# Shaping a nanobody interface against a putative monooxygenase

The target is a putative bacterial monooxygenase.

Target sequence: MAREKHFDVIVIGGGQSGLAVGYYLRRTGLSYVILDDQEKAGGAWLQTWDSLKLFSPAEHSSLPGWVMPKDTEEYPRKDHVIQYLKDYEVRYKLPIERPVSVMGVQKHQQLFTLETSRGEYSSKAAGQCNRHMEKSLYS

Starting nanobody, numbered sequentially along the chain: QVQLVESGGGLVQAGGSLRLSCAASGSIASVEFLGWYRQAPGKQRELVAAIIGNPFIIYADSVKGRFTLSRDNAKNTVYLQMNSLKPEDTAVYYCNVGDSGSYWGQGTQVTVSS

In silico complex, binder last:
């Protein structure tokens, strides 16, 4: 039996911006799913150097709804940020499917059809979350 | 936090139009959630339309094609253009912005007569 693959909204990307969108979608009553092509939580941080730290204190880099807990150092380390993102997904029970790679998106009238590594998904709205917000965290 | 004032409601005949405004006391340029909800008597508050981060603008099925959400960052104002109004659109309309410390306005009554 195929899993449900039709939603009101499909969010492409499970990094920080995708999780923030998912948080707000909880307030809408709409059905939605976040499709992320990574094997695990962490977004862009999975591909960074282990010694990389955030440029700002933890409380200034938080996602909506939950202030990032302080690290043992003033600026959070990579592992601390990854754990925060993982905990954020659990805390808000965000509906994330991982790994799912989106290879094409077509819109016909008012229906989006997504070709993915896990078959076809459809939705009334679809969007890819902006990588520029995640880029600021590499510094 | 940010104060919100809804306006533009009123009594209108079915098929008519209204434009709701939500004036914010502070900047909305970087706000990740800007939405309109409505609540009819005896019903729960429901989403009408929202801008959610980038790239989402979302409408409830019952209003798609009839309502248009927009923003004017220079005026710190969110608009809801409501066309082809129906009696079932009768409700108090509320705008809502932001995430932390979210504030609900007083609402503006929209009444659509048949």

All structures and outcomes here are computed predictions, and none has been confirmed by experiment.

## The binder's loops and the target helix

Computed for Gly53 to Leu and Ile57 to Thr, both in the binder's CDR2: tighter binding. Gly53 has no stable contact, whereas leucine rests against Ala20 and Val21 on a target helix. Position 57 stays unengaged, so covering this nonpolar patch is the likelier cause. Binder Glu32, Lys64 and Asp99 also gain hydrogen bonds, while Ile58 leaves target Leu30. This variant becomes the incumbent, the best design so far and the basis for further replacements.

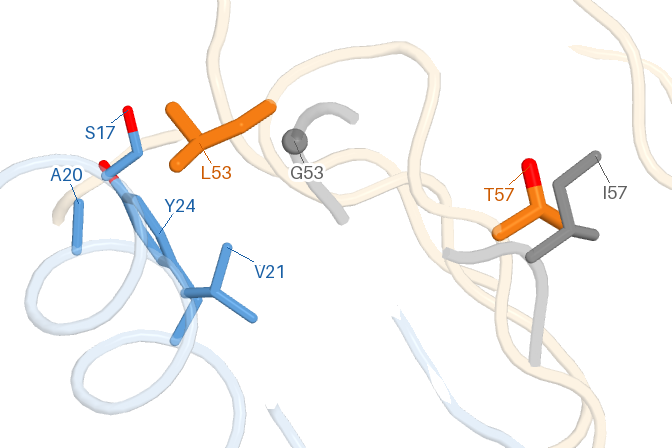
Gly53 to Leu and Ile57 to Thr, with old side chains gray, new ones orange, and target Ser17, Ala20, Val21 and Tyr24 blue. The close-ups each come from a single predicted structure, whose polar contacts are dashed; the text goes by what most predictions agree on, which may be fewer bonds.

For Ile52 to Leu in CDR2 and Asp99 to Tyr in CDR3, the predicted direction of binding is downward. Ile52 spans target Val21, Tyr24 and Leu25, but leucine reaches only Leu25, suggesting that shape matters as well as hydrophobicity. The backbone hydrogen bond from position 99 moves from target Arg27 to Tyr24, and the binder shifts. The incumbent stays.

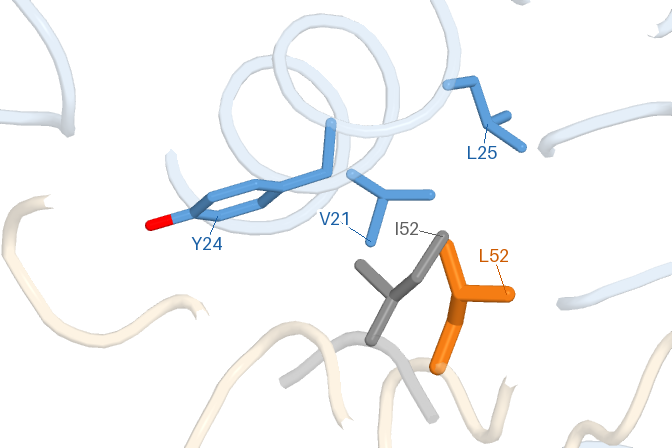
Ile52 to Leu, with target Val21, Tyr24 and Leu25.

For Glu32 to Ile in CDR1 and Gly101 to Gln in CDR3, the model expects binding to fall. Isoleucine touches target Tyr24 and Leu137 but cannot reproduce glutamate's hydrogen bond to Tyr24. Position 101 is peripheral in both forms. The binder moves, and its Phe33 and Tyr37 lose contact with target Arg27. Neither replacement is kept.

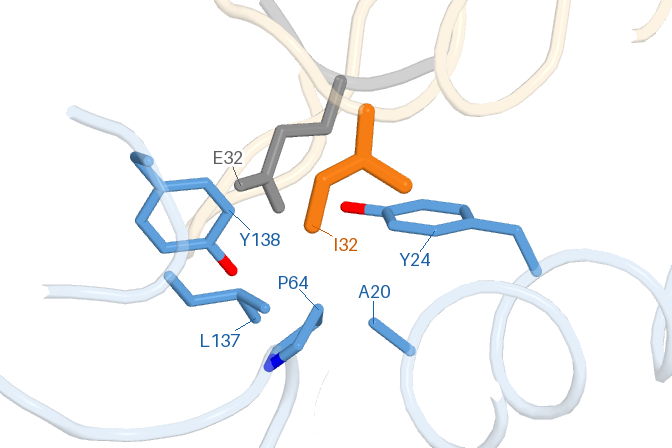
Glu32 to Ile, with target residues including Tyr24 and Leu137.

With Leu53 to Lys and, in CDR3, Ser100 to Leu in place, predicted binding falls. Lysine still reaches target Ala20 and Val21 and adds Ser17, but probably pays for bringing a charge to a nonpolar patch. Position 100 only grazes target Arg27 either way, and binder Lys64 loses its hydrogen bond to the backbone of target Lys124. The incumbent stands.

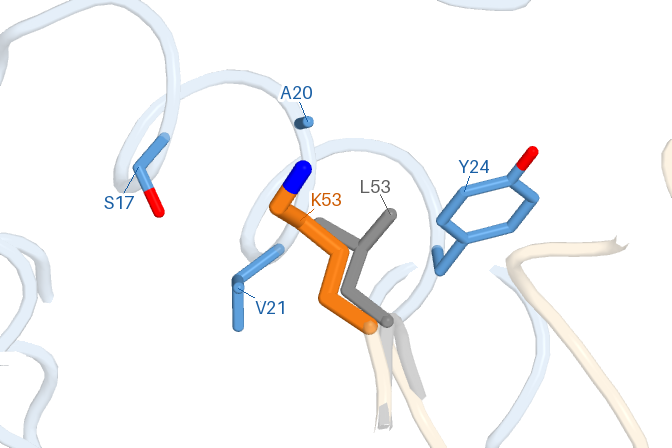
Leu53 to Lys, beside target Ser17, Ala20, Val21 and Tyr24.

Computed for Glu32 to Trp and Phe33 to Lys: much weaker binding. In the incumbent, both CDR1 residues lie against target Tyr24, and Phe33 also meets Arg27. The variant cannot be placed reliably, so its contacts are unknown, although added bulk and a positive charge near Arg27 are plausible liabilities. It is set aside.

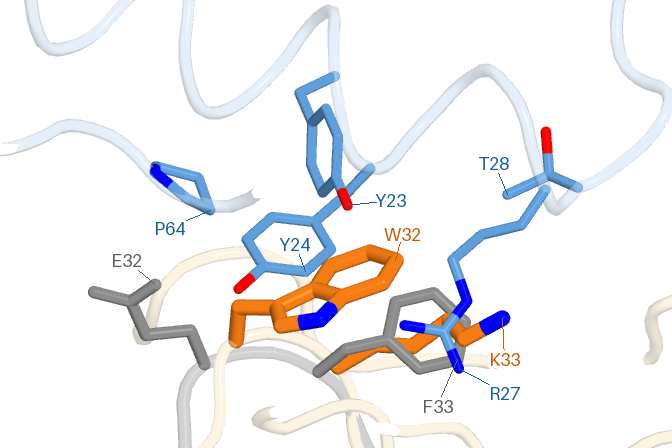
Glu32 to Trp and Phe33 to Lys, laid onto the incumbent's pose near target Tyr24, Arg27 and Thr28.

## Around target Leu30 and Arg27

Ile58 to Val in CDR2, with Ser100 to Gly and Ser102 to Asp in CDR3, moves predicted binding upward. Valine keeps the contact with target Val9 and adds Leu30. Asp102 forms a salt bridge with target Arg27, where serine has no lasting partner. Position 100 gives up a marginal contact with that arginine, and binder Asp99 loses its backbone hydrogen bond to it. Charge pairing and better nonpolar fit may both contribute. All three replacements enter the new incumbent.

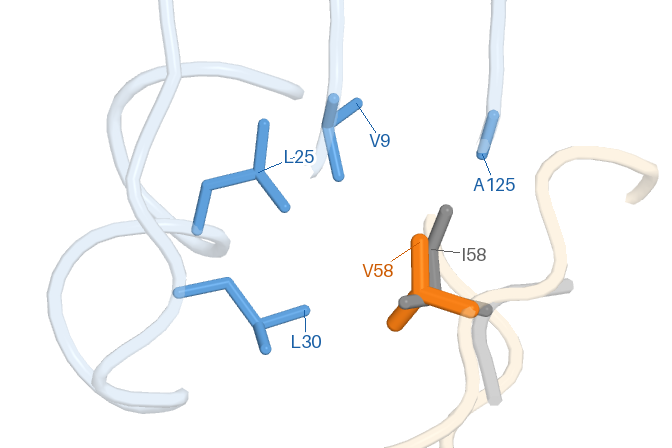
Ile58 to Val, among target Val9, Leu25, Leu30 and Ala125.

For Leu53 to Lys and Val58 to Met, the model expects binding to fall. Methionine adds target Leu25 to Val9 and Leu30, but lysine leaves Ala20 and Val21 and merely brushes Ser17. The binder repositions, gaining hydrogen bonds through Asn54 and Thr57 while losing those from Glu32 and Tyr37. The new contacts apparently do not repay the losses along the helix, and the incumbent remains.

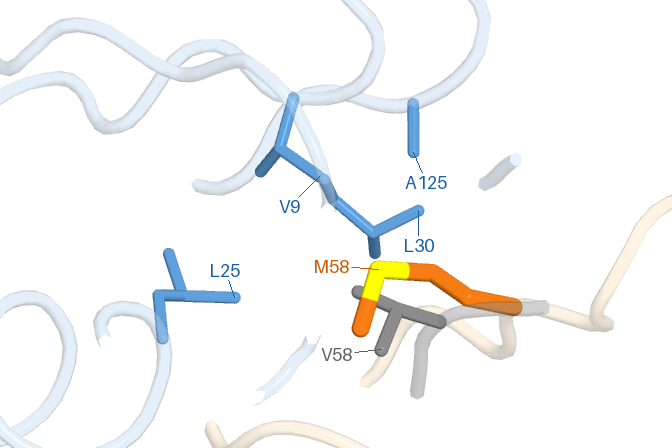
Val58 to Met, with target Val9, Leu25, Leu30 and Ala125.

With Ile52 to Val and, in CDR3, Gly98 to Arg in place, modelled binding falls. The shorter valine no longer reaches target Leu25. Arginine meets target Tyr24 and Arg27 more fully than glycine does, but probably suffers repulsion from Arg27, which also loses its contacts with binder Phe33 and Asn96. Both replacements are dropped.

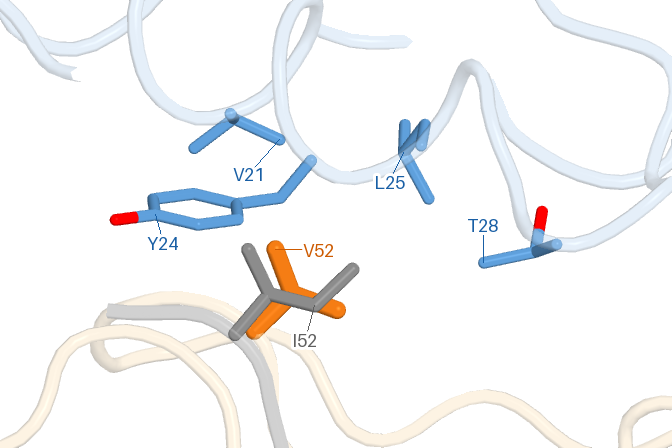
Ile52 to Val, facing target Val21, Tyr24, Leu25 and Thr28.

## CDR2 and the target strands

Computed for Phe33 to Met, Phe56 to Ile and Tyr59 to Met: much weaker binding. The ring of binder Phe56 links target Val9, Val11 and Val21 with the strand residues Ala126 and Gly127, whereas isoleucine meets only Ala125 through Gly127. Met33 keeps target Tyr24 but loses Arg27 and Thr28, and position 59 loses a faint contact with Leu30. The binder also shifts. Losing broad aromatic surfaces is a likely cause, and the incumbent is retained.

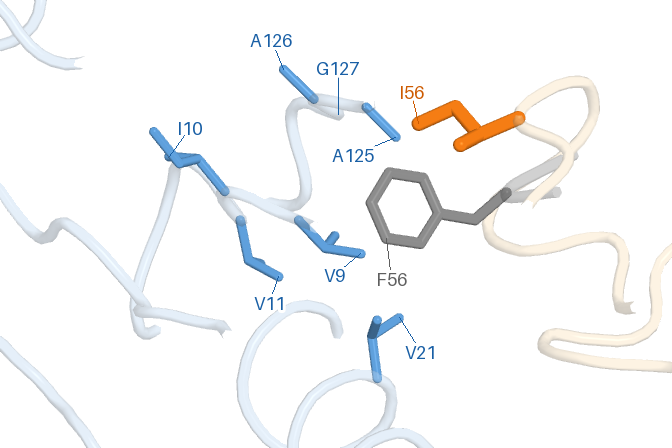
Phe56 to Ile, with target residues including Val9, Val11, Val21, Ala126 and Gly127.

For Ile52 to Asn and Phe56 to Pro, predicted binding heads sharply downward. These replacements remove two hydrophobic side chains that converge on target Val21. Asparagine is polar and proline restricts the backbone, but without a dependable bound structure either explanation remains conjecture. The variant is discarded.

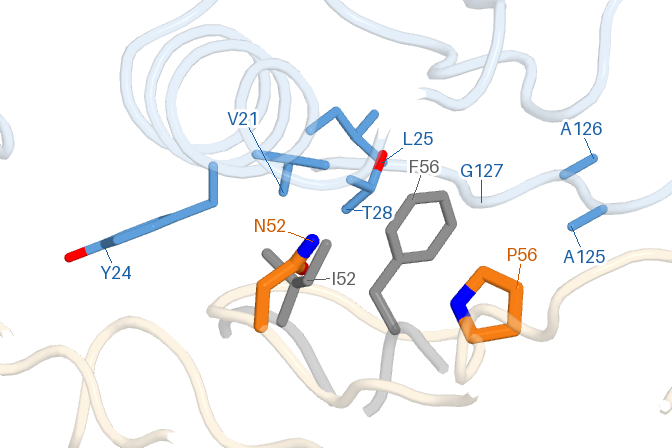
Ile52 to Asn and Phe56 to Pro, superimposed on the incumbent's pose near target Val21, Leu25 and Ala126.

For Leu53 to Tyr, Phe56 to Val and Tyr59 to Gly, the model expects binding to fall steeply. Valine only skims target Ala125 through Gly127 and loses the target valines that phenylalanine reaches. Tyr53 keeps target Val21 but trades Ala20 for Ser17, while position 59 remains marginal. An underfilled space at position 56 again looks costly, so far as a combined change can show. The incumbent stays.

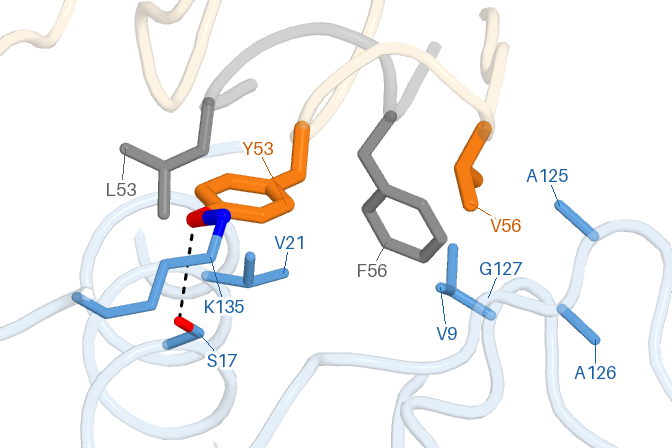
Leu53 to Tyr and Phe56 to Val, with target residues including Val9, Ser17, Val21 and Ala126.

## The helix face bearing target Tyr24 and Arg27

With Ile52 to Val, Leu53 to Ile and Asp102 to Tyr in place, predicted binding falls. Val52 retains the partners of isoleucine this time, and Ile53 adds target Tyr24 and Lys135. Tyr102 lies against target Arg27 but cannot form a salt bridge, the most evident candidate for the loss. Nothing is carried forward.

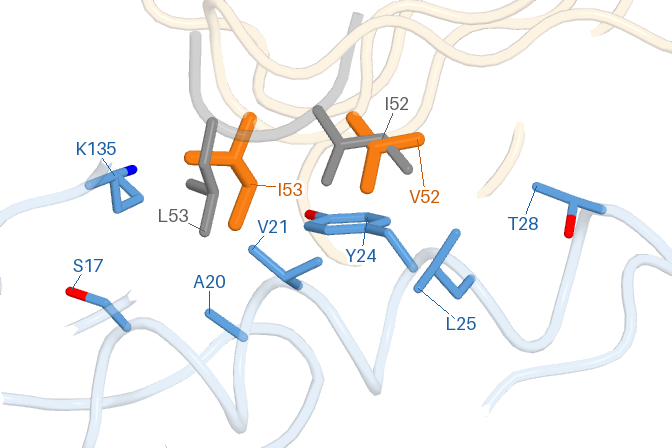
Leu53 to Ile and Ile52 to Val, with target residues including Ala20, Val21, Tyr24 and Leu25.

Computed for Phe33 to Pro and Leu53 to Phe: much weaker binding. Proline removes the aromatic ring that covers target Tyr24, Arg27 and Thr28, and phenylalanine may be too bulky beside Ala20 and Val21. No trustworthy arrangement of the complex emerges to check either idea, and the incumbent stands.

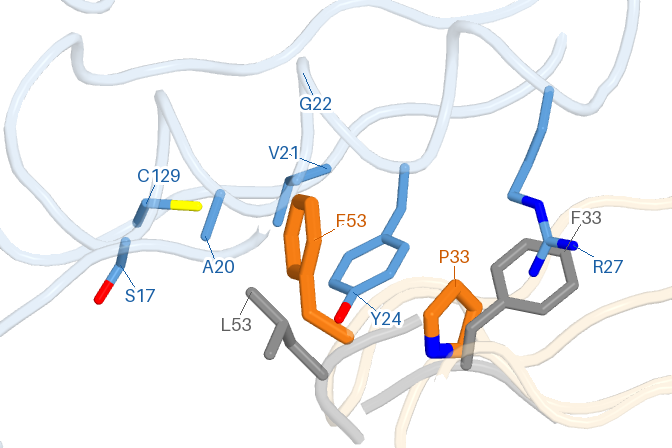
Leu53 to Phe and Phe33 to Pro, laid onto the incumbent's pose near target Ala20, Val21, Tyr24 and Arg27.

Phe33 to Leu with Asp102 to Phe sends predicted binding sharply downward. Leu33 holds only target Tyr24, losing Arg27 and Thr28. Phe102 spreads over target Tyr23, Tyr24 and Arg27 but forfeits the salt bridge. The binder shifts, and its Asn96 loses a hydrogen bond to Arg27. Nonpolar contact seems a poor substitute for this arginine's polar partners, and the variant is dropped.

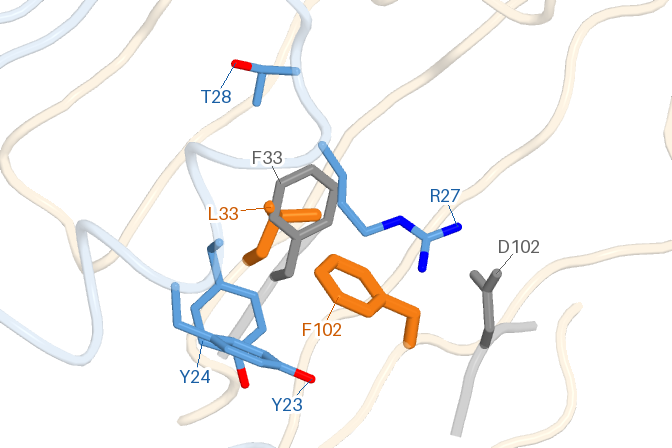
Phe33 to Leu and Asp102 to Phe, beside target Tyr23, Tyr24, Arg27 and Thr28.

For Glu32 to Asp and Gly98 to Leu, the model expects binding to hold about level. Aspartate preserves the acidic group and its hydrogen bond to target Tyr24. Leu98 meets target Tyr24 and Arg27 more closely than glycine, without the charge of the earlier arginine, and binder Leu53 also reaches Tyr24. The extra contact brings no clear benefit, so the incumbent is unchanged.

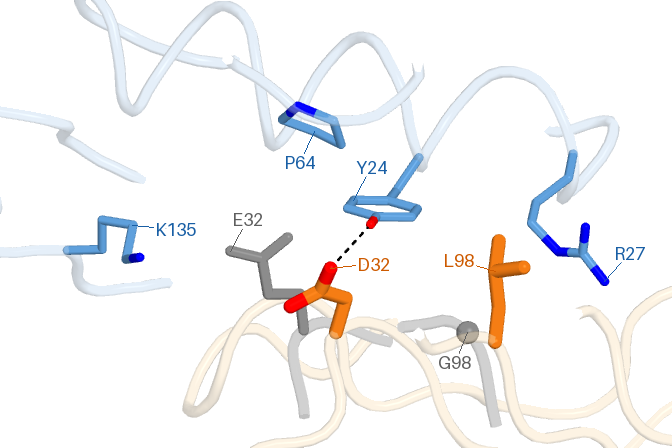
Glu32 to Asp and Gly98 to Leu, with target Tyr24, Arg27, Pro64 and Lys135.

## The middle of CDR2

With Asn54 to Thr and Pro55 to Thr in place, predicted binding rises. Neither position has a persistent target contact in the incumbent or the variant, so direct contacts do not explain the gain. Neighbouring Leu53 now reaches target Tyr24, which may reflect a small adjustment of the loop. Both threonines are kept.

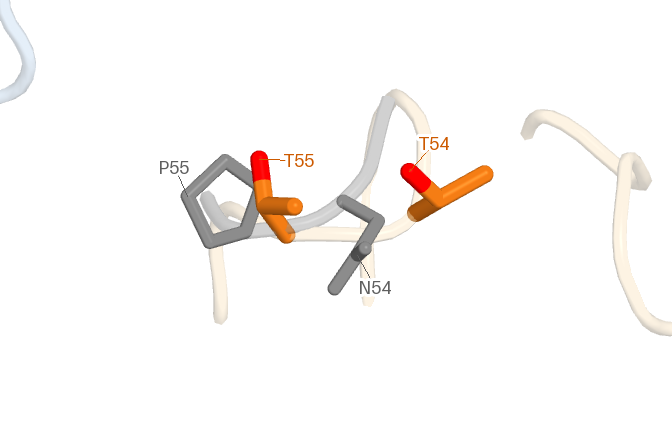
Pro55 to Thr and Asn54 to Thr, with no target residue close enough to draw.

## What this target wants from a binder

The best design overall carries Gly53 to Leu, Asn54 to Thr, Pro55 to Thr, Ile57 to Thr, Ile58 to Val, Ser100 to Gly and Ser102 to Asp. Its interface is modelled with confidence, and it is predicted to bind far better than the starting nanobody.

Final sequence: QVQLVESGGGLVQAGGSLRLSCAASGSIASVEFLGWYRQAPGKQRELVAAIILTTFTVYADSVKGRFTLSRDNAKNTVYLQMNSLKPEDTAVYYCNVGDGGDYWGQGTQVTVSS

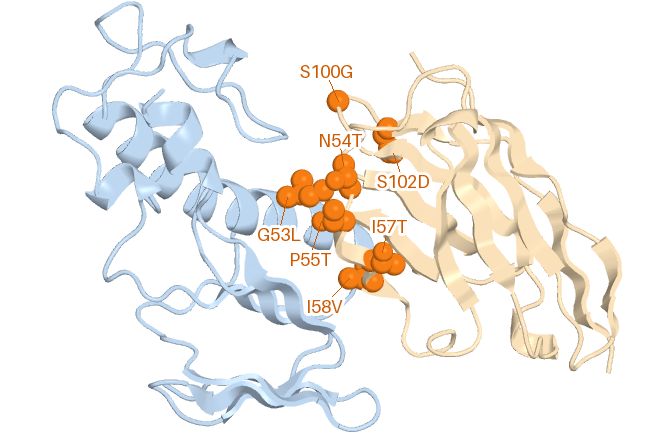
The final complex, with the target pale blue, the binder pale orange and side chains that differ from the start as orange spheres.

The predictions favor hydrophobic contacts from CDR2: Ile52 and Leu53 against the target helix, a large aromatic Phe56 between helix and strands, and a compact Val58 beside target Leu30. In CDR1 they favor the ring of Phe33 across target Tyr24, Arg27 and Thr28, with an acidic residue at 32 to hydrogen-bond to Tyr24.

Target Arg27 is best served by polar partners, namely binder Asp102 for a salt bridge, Asn96 for a hydrogen bond and Tyr37 for a bond to its backbone. Elsewhere in the binder's framework, Leu47 covers target Thr28 and Leu30, while Asp61 and Lys64 engage target Lys124, although no variant tests these framework positions.

Because every variant combines replacements, preferences at single positions remain inferences. The predictions argue against positive charge at binder positions 33, 53 and 98, against reshaping Ile52 or placing an aromatic ring at 53, against giving up the salt bridge at 102, and above all against removing Phe33 or Phe56.